# Nanobody variants against the chaperone NapD

## The starting design

The starting design was a nanobody that sat against a helical face of NapD, a chaperone from Pseudomonadota, and reached onto a neighbouring strand. All structures and binding effects described here were predicted, not measured.

Target sequence: MRIASLVVRAKPEHFAELNETLGEIPGVEVHGASAENGRMVLCIEDGEGYSITDSILAVSLAEHVLGATLAYEYTDEGLELLEA

Starting binder sequence: DVQLVESGGGLVQPGGSLRLSCAASGFTFSDYLMGWFRQAPGKEREFIGAIGRYGGTTYYAISERGRFTISRDNSKNTLYLQMNSLRPEDTAVYYCAAISLRMSGGQLRPEVDYWGQGTLVTVSS

Structure prediction before any mutation:
Amino acid sequence: MRIASLVVRAKPEHFAELNETLGEIPGVEVHGASAENGRMVLCIEDGEGYSITDSILAVSLAEHVLGATLAYEYTDEGLELLEA
Amino acid sequence: DVQLVESGGGLVQPGGSLRLSCAASGFTFSDYLMGWFRQAPGKEREFIGAIGRYGGTTYYAISERGRFTISRDNSKNTLYLQMNSLRPEDTAVYYCAAISLRMSGGQLRPEVDYWGQGTLVTVSS
Repeated sequence: MRIASLVVRAKPEHFAELNETLGEIPGVEVHGASAENGRMVLCIEDGEGYSITDSILAVSLAEHVLGATLAYEYTDEGLELLEA
Repeated sequence: DVQLVESGGGLVQPGGSLRLSCAASGFTFSDYLMGWFRQAPGKEREFIGAIGRYGGTTYYAISERGRFTISRDNSKNTLYLQMNSLRPEDTAVYYCAAISLRMSGGQLRPEVDYWGQGTLVTVSS
């Protein structure tokens, strides 16, 4: 079981759109947003038929996402990040 | 050597469809999230969408939702882009990319490890 919390940076004018598009990525839920700070908080869980690390990567590539930070992870297996 | 070779580009009329392929060699294709990018004349390279290593995770830019479908066949080391209902503004060089996730100081950084050479798609009457 793997869970990650991400902080996404974006312009507030895109939050409604991002809430929809990010929520369509497997395992991703938007848990909060701060228009003042230009940040959204996501929770991403492992599940069947997808990889949590692929979902994390998809969030970081999403249109209107200026950046993403891994704020917390819980896992009994470790995250399998693609690093060279 | 690593190669990503796009094919299937060409001239197509508005409203038409086109299927691009990207053949990969020289690396373990199934280890990478694969993506499509495009660059129109005079514009910056634009992310279209991506597909996860196992095919279960897909993401599409909002402007392309419902028209474009990304798929992959790991047994053939091939990435696909199906484009439907094409418009003149879809005219661009299309690139496939092998993408990895890096992290520095907690900040996630997607990075394209390998780029294809590109294939030109022209949508015009």

Residues are numbered sequentially along each chain, not by an antibody scheme. The binder's CDR2 gathered around target Ser51 and Asp54 and stretched to Pro26 and Glu63, with Leu33 of CDR1 alongside. CDR3 covered target Ile56, Leu57, Ser60 and Leu61 and paired its backbone with Ala68 and Leu70. Binder framework residues Phe47, Ile62 and Arg65 also made contact.

## Contacts along the central helix

Trial 1, Arg53Glu in CDR2, seemed to hurt predicted binding. Arginine had formed a salt bridge with target Asp54 and a hydrogen bond with Ser51. The variant could not be placed reliably, so repulsion between glutamate and Asp54 remained an inference.

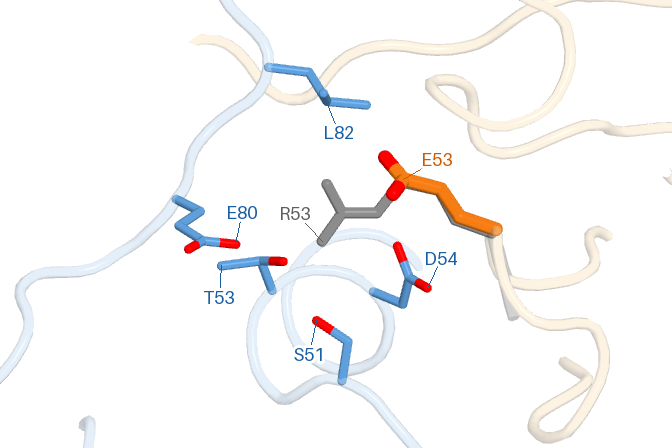
Arg53Glu laid onto the earlier pose near target Ser51 and Asp54, with the old side chain gray, the new one orange and target residues blue. Here and below, any dashes link polar atoms that lie close in one sampled model; the text follows the consensus of the predictions, so the two can differ.

In trial 2, Leu101Gln in CDR3 was predicted to enhance engagement and was kept. Leucine had rested against target Ile56, Leu57 and Leu81. Glutamine retained Leu57 and hydrogen-bonded to Ser60, suggesting that this partly polar patch suited an amide on a flexible stem.

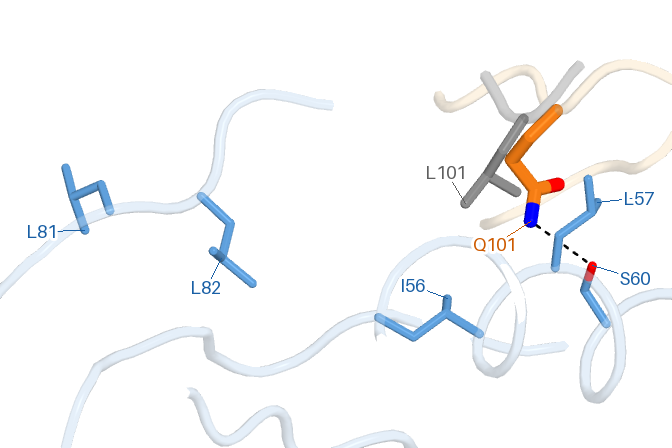
Leu101Gln among target Ile56, Leu57, Ser60 and Leu81.

With Pro110Ile in CDR3, trial 3 bound far worse in the prediction than the best design so far. Proline had lain against target Ser60 and Leu61, and the variant had no dependable pose. The rigid ring may have helped shape the loop.

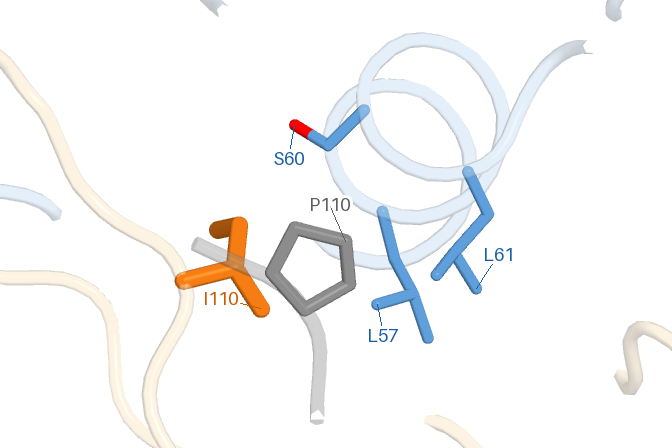
Pro110Ile beside target Leu57, Ser60 and Leu61.

In trial 4, Thr57Arg in CDR2 left computed affinity far lower. Threonine had touched target Asp54 and hydrogen-bonded to Ser55. No trustworthy complex emerged, but arginine was plausibly too long for the space, despite the nearby negative charge.

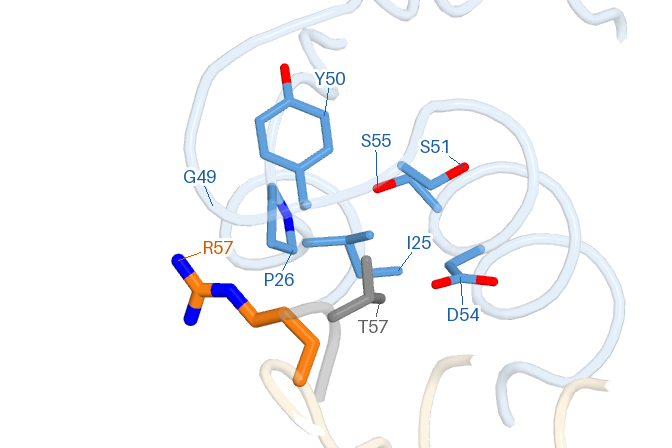
Thr57Arg near target Pro26, Asp54 and Ser55.

## The strand edge

With Gly106Asn in CDR3, trial 5 was predicted to outbind the best design so far, and the edit joined Gln101. The backbone hydrogen bond to target Leu70 persisted, while the new side chain met Thr69. Binder Thr57 also gained contact with target Pro26. Asparagine may have added surface and steadied the strand pairing.

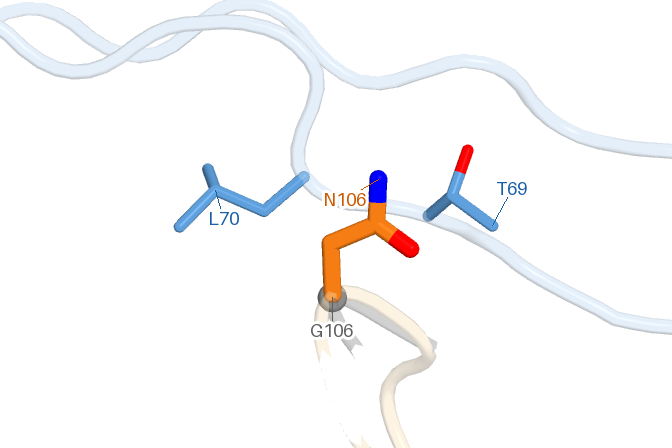
Gly106Asn beside target Thr69 and Leu70.

## The CDR2 face

For the Thr57Asn variant of trial 6, predicted affinity declined sharply. Asparagine kept target Pro26 but traded Asp54 and Ser55 for a hydrogen bond to the Gly49 backbone. Binder Tyr59 also lost target Ala62 and Glu63, so the new bond may have drawn the loop out of position.

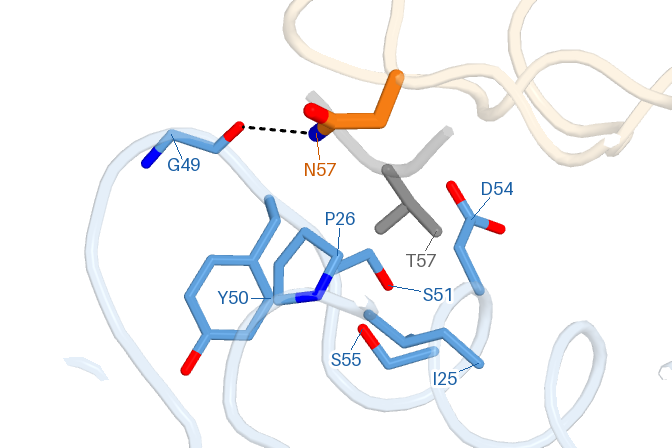
Thr57Asn among target Pro26, Gly49, Asp54 and Ser55.

Trial 7, Tyr59His in CDR2, seemed to hurt modelled binding badly. Histidine kept tyrosine's contacts with target Ile25 and Ala62 and added Thr21 and Ala58, but lost the hydrogen bond to the Glu63 backbone. The extra contacts apparently could not replace the longer ring and its hydroxyl.

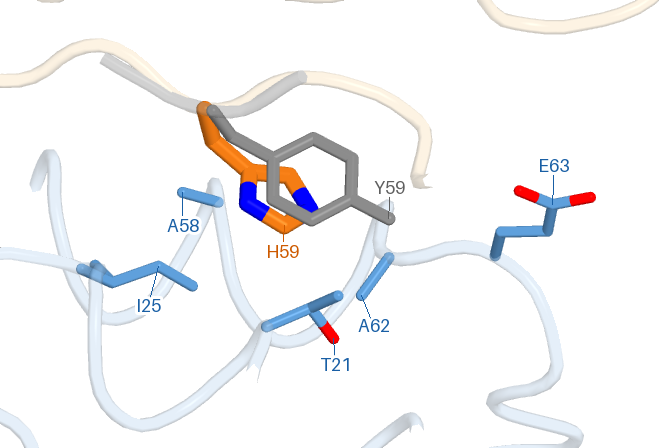
Tyr59His among target Thr21, Ile25, Ala58, Ala62 and Glu63.

When the binder took on Gly52Pro in trial 8, its expected engagement was greatly impaired. Glycine had only grazed target Asp54, and the variant's placement was uncertain, so contacts did not explain the loss. Proline may have distorted the CDR2 backbone.

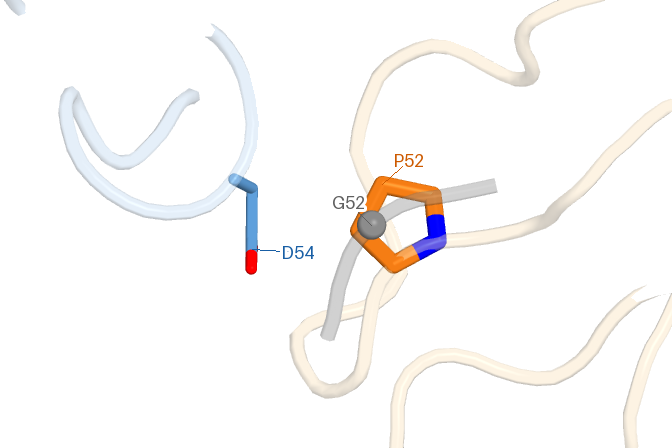
Gly52Pro beside target Asp54.

## Both loops around the helix

With Gln101Trp in place, trial 9 was modelled as binding far worse. Glutamine had touched target Leu57 and hydrogen-bonded to Ser60. Tryptophan gave no reliable pose, perhaps because its bulky rings did not fit against the helix.

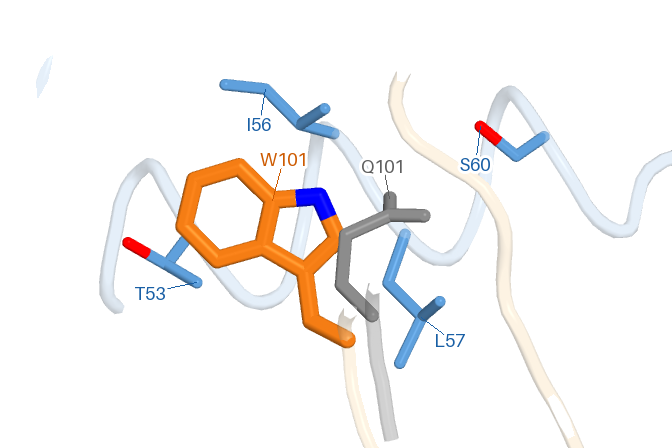
Gln101Trp near target Thr53, Ile56, Leu57 and Ser60.

In trial 10, Gln101Leu with Gln107Thr left predicted affinity far lower, with no convincing pose. Leucine could not make glutamine's bond to target Ser60, while binder Gln107 had only brushed target Ala68 and Thr69. The direction agreed with trial 2, but either edit could have contributed.

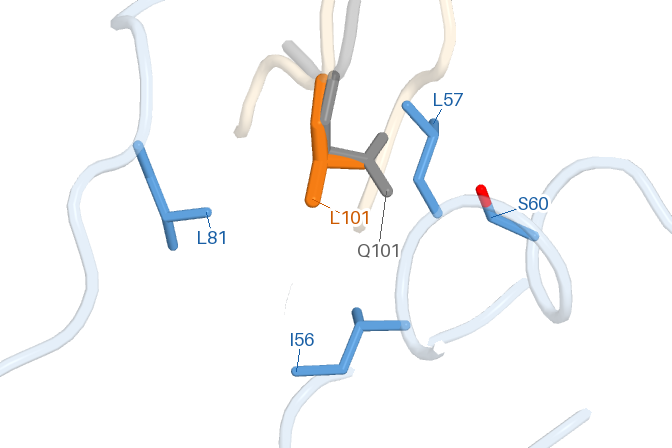
Gln101Leu among target Ile56, Leu57, Ser60 and Leu81.

Carrying Tyr59Arg, trial 11 was expected to fall far short of the best design so far. Arginine kept target Ala62 but lost Ile25 and the Glu63 backbone bond, and binder Arg65 lost its salt bridge to target Glu20. As with histidine, tyrosine's shape and hydroxyl seemed hard to replace.

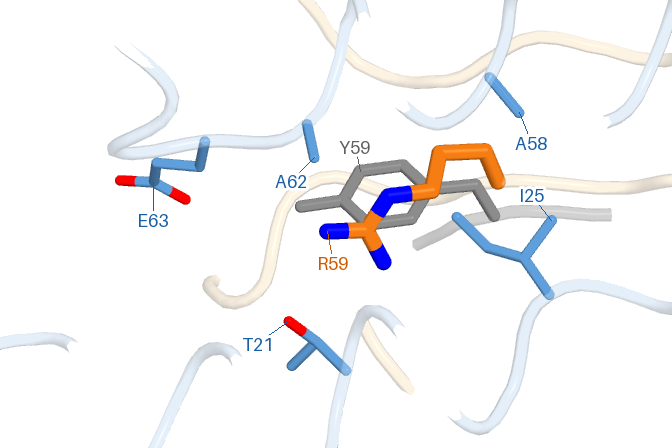
Tyr59Arg near target Ile25, Ala62 and Glu63.

For trial 12, Arg53Lys with Leu108Pro, computed affinity held steady, and neither edit was kept. Lysine preserved the salt bridge to target Asp54 and the bond to Ser51. In CDR3, proline, which has no backbone NH, lost the hydrogen bond to target Ala68 but still touched it, Leu6 and Ile56. It also gained Thr69 and a backbone bond to Ser60, so gains may have offset losses.

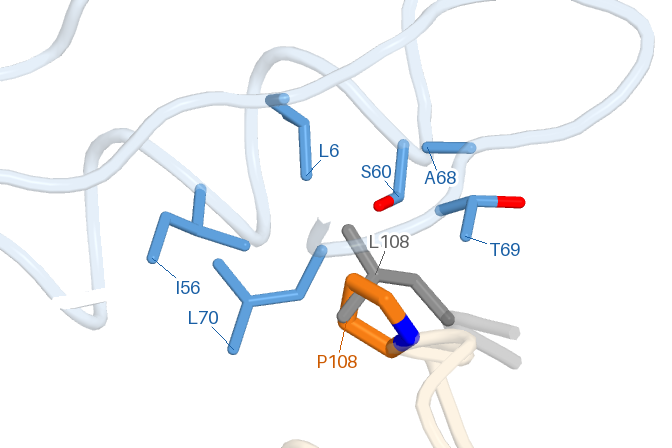
Leu108Pro among target Leu6, Ile56, Ser60, Ala68 and Thr69.

Trial 13, Arg53Asn, seemed to damage predicted binding severely. Arginine had hydrogen-bonded to target Ser51 and Thr53 and paired with Asp54. Asparagine presumably could not maintain that network, but without a credible pose it was unclear why the loss was so large.

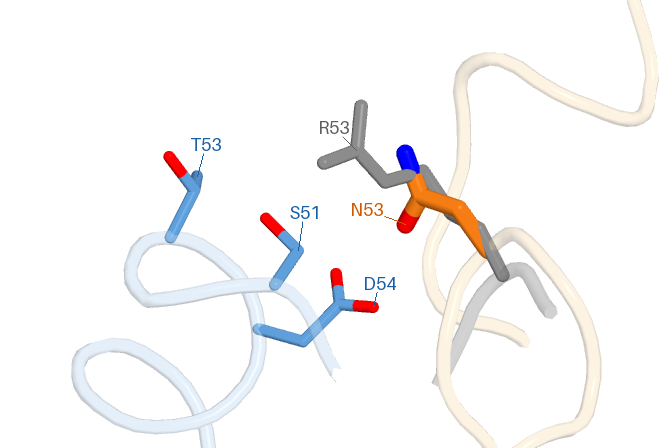
Arg53Asn beside target Ser51, Thr53 and Asp54.

Once the binder took on Gln101Thr in trial 14, modelled engagement was heavily impaired and its placement became doubtful. Threonine was probably too short to reproduce glutamine's contacts with target Leu57 and Ser60, suggesting that polarity alone was insufficient.

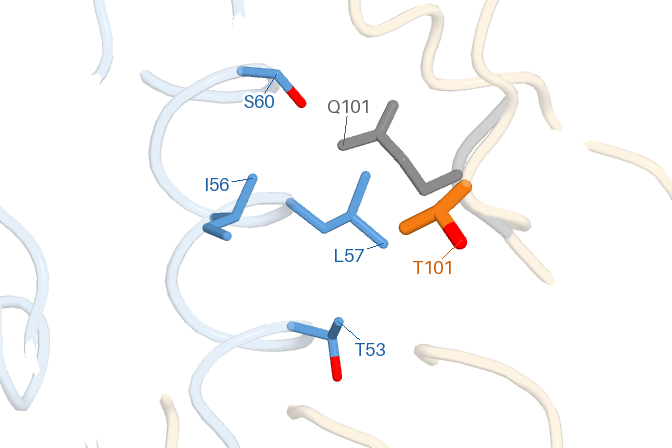
Gln101Thr near target Ile56, Leu57 and Ser60.

With Leu108Val in place, trial 15 was predicted to bind about the same, and the edit was dropped. Valine lost target Leu6 but kept Ile56, Ser60 and the Ala68 backbone pairing, so a smaller nonpolar residue apparently sufficed. Binder Gln101 lost its bond to target Ser60, as it had in trial 12, suggesting that this bond was not glutamine's whole advantage.

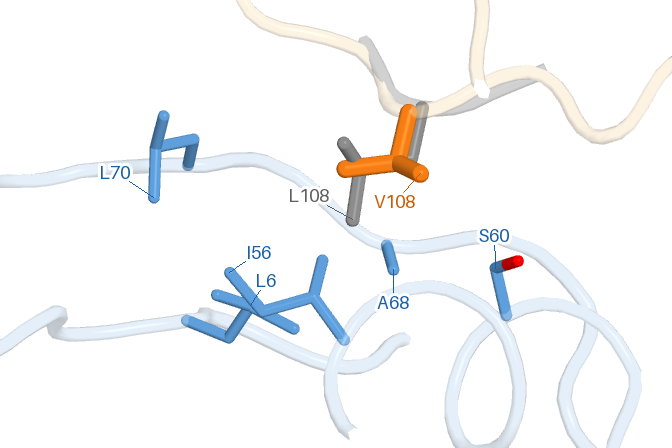
Leu108Val among target Leu6, Ile56, Ser60 and Ala68.

## Around target Asp54 and the preceding loop

In trial 16, Gly56Tyr in CDR2 with Ser100Lys in CDR3 left expected affinity much lower. Tyrosine leaned on target Gly49, which glycine had only skimmed, while lysine, like serine, hardly reached target Leu57. Binder Thr57 lost target Asp54 and Ser55, hinting at a displaced CDR2, though neither edit was tested alone.

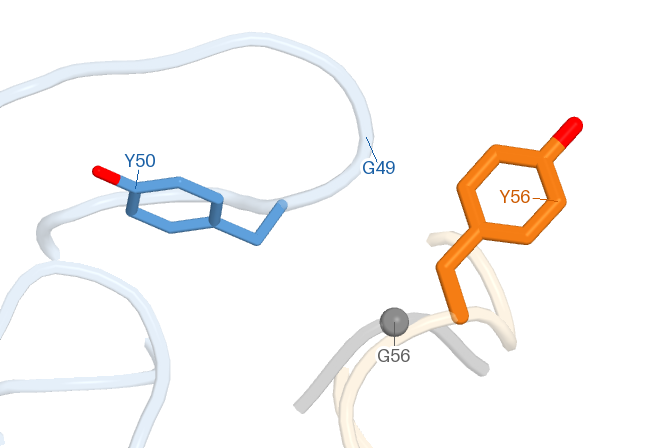
Gly56Tyr beside target Gly49 and Tyr50.

With Leu33Asn and Arg53His included, trial 17 was predicted to underperform the best design so far. In CDR1, asparagine kept target Leu57 but lost Asp54. Histidine hydrogen-bonded to target Asp54 but gave up the salt bridge and the bonds to Ser51 and Thr53. The cost could not be divided between the edits.

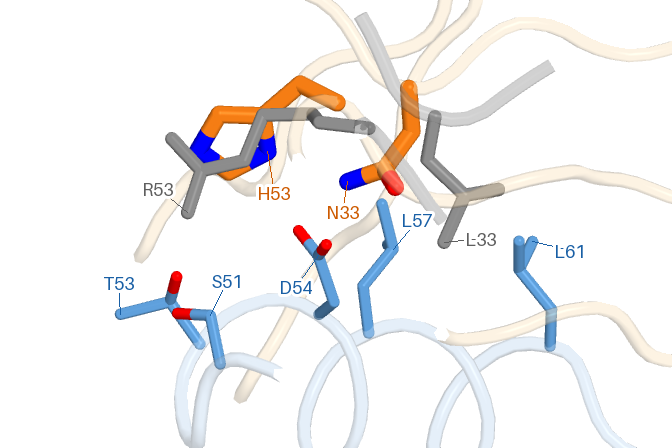
Arg53His and Leu33Asn near target Ser51, Thr53, Asp54 and Leu57.

For trial 18, Arg53Ser with Thr57Val, predicted affinity improved greatly, and both edits were kept. Serine gave up arginine's wider network but held target Asp54 through backbone and side-chain hydrogen bonds. Valine, shaped like threonine but nonpolar, kept target Pro26 and Asp54 and replaced the Ser55 hydrogen bond with packing. Binder Tyr54 also gained target Tyr50. The compact pair may have seated CDR2 better, although neither edit could be credited alone.

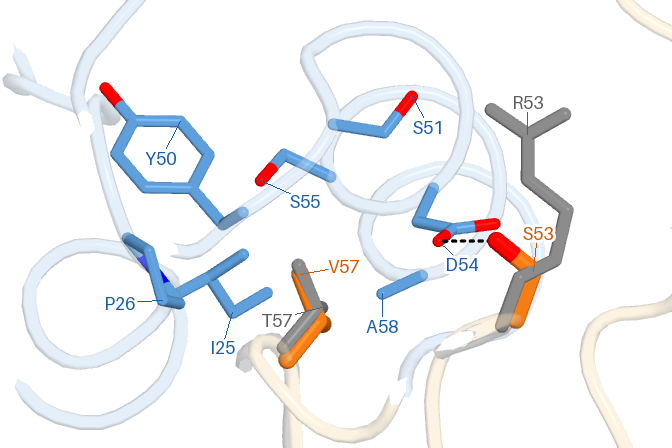
Thr57Val and Arg53Ser among target Pro26, Tyr50, Asp54 and Ser55.

Trial 19, Val57Ile with Tyr59Thr, seemed to hurt computed binding greatly. Isoleucine kept valine's contacts and added target Tyr50. Threonine touched only target Ala58, losing Ile25, Ala62 and the Glu63 bond. Earlier trials pointed to the missing tyrosine, but isoleucine could also have contributed.

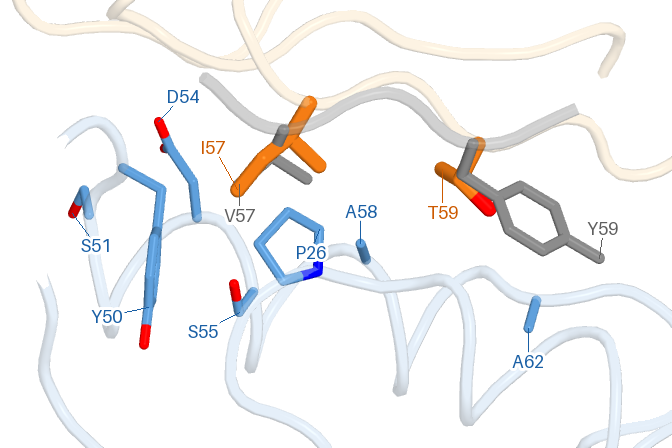
Val57Ile and Tyr59Thr near target Pro26, Tyr50, Ala58 and Ala62.

## The whole interface

The overall best design came from trial 18 and carried Arg53Ser, Thr57Val, Leu101Gln and Gly106Asn. It was predicted to bind far better than the start, with a confidently modelled interface.

Final binder sequence: DVQLVESGGGLVQPGGSLRLSCAASGFTFSDYLMGWFRQAPGKEREFIGAIGSYGGVTYYAISERGRFTISRDNSKNTLYLQMNSLRPEDTAVYYCAAISQRMSGNQLRPEVDYWGQGTLVTVSS

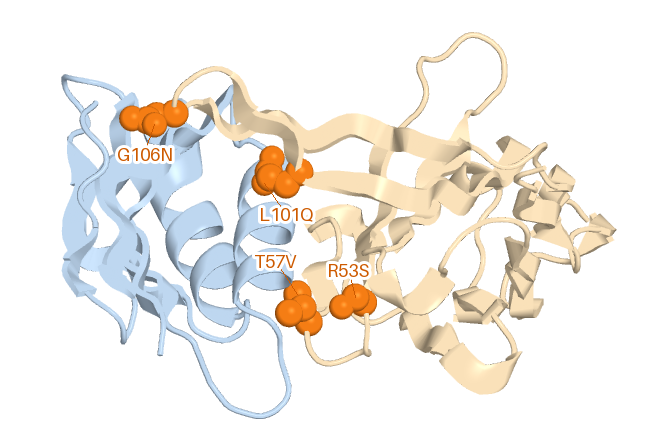
The final complex, with the target pale blue, the binder pale orange and side chains that differ from the start as orange spheres.

In CDR2, the predictions favored a compact pair, with binder Ser53 hydrogen-bonding to target Asp54 and binder Val57 resting on target Pro26. A salt bridge to Asp54 was not essential in that combination. They also favored binder Tyr59, spanning target Ile25, Ala62 and the Glu63 backbone.

In CDR3, they favored binder Gln101 and Pro110 against the helix at target Leu57, Ser60 and Leu61, and binder Asn106 along the strand at target Thr69 and Leu70. Binder position 108 tolerated nonpolar residues of different sizes.

The predictions argued against proline at binder position 52, glutamate or asparagine at 53, arginine or asparagine at 57, tryptophan or threonine at 101, and every tested replacement of Tyr59 or Pro110. Overall, fit and loop shape appeared to matter more than adding contacts or charge.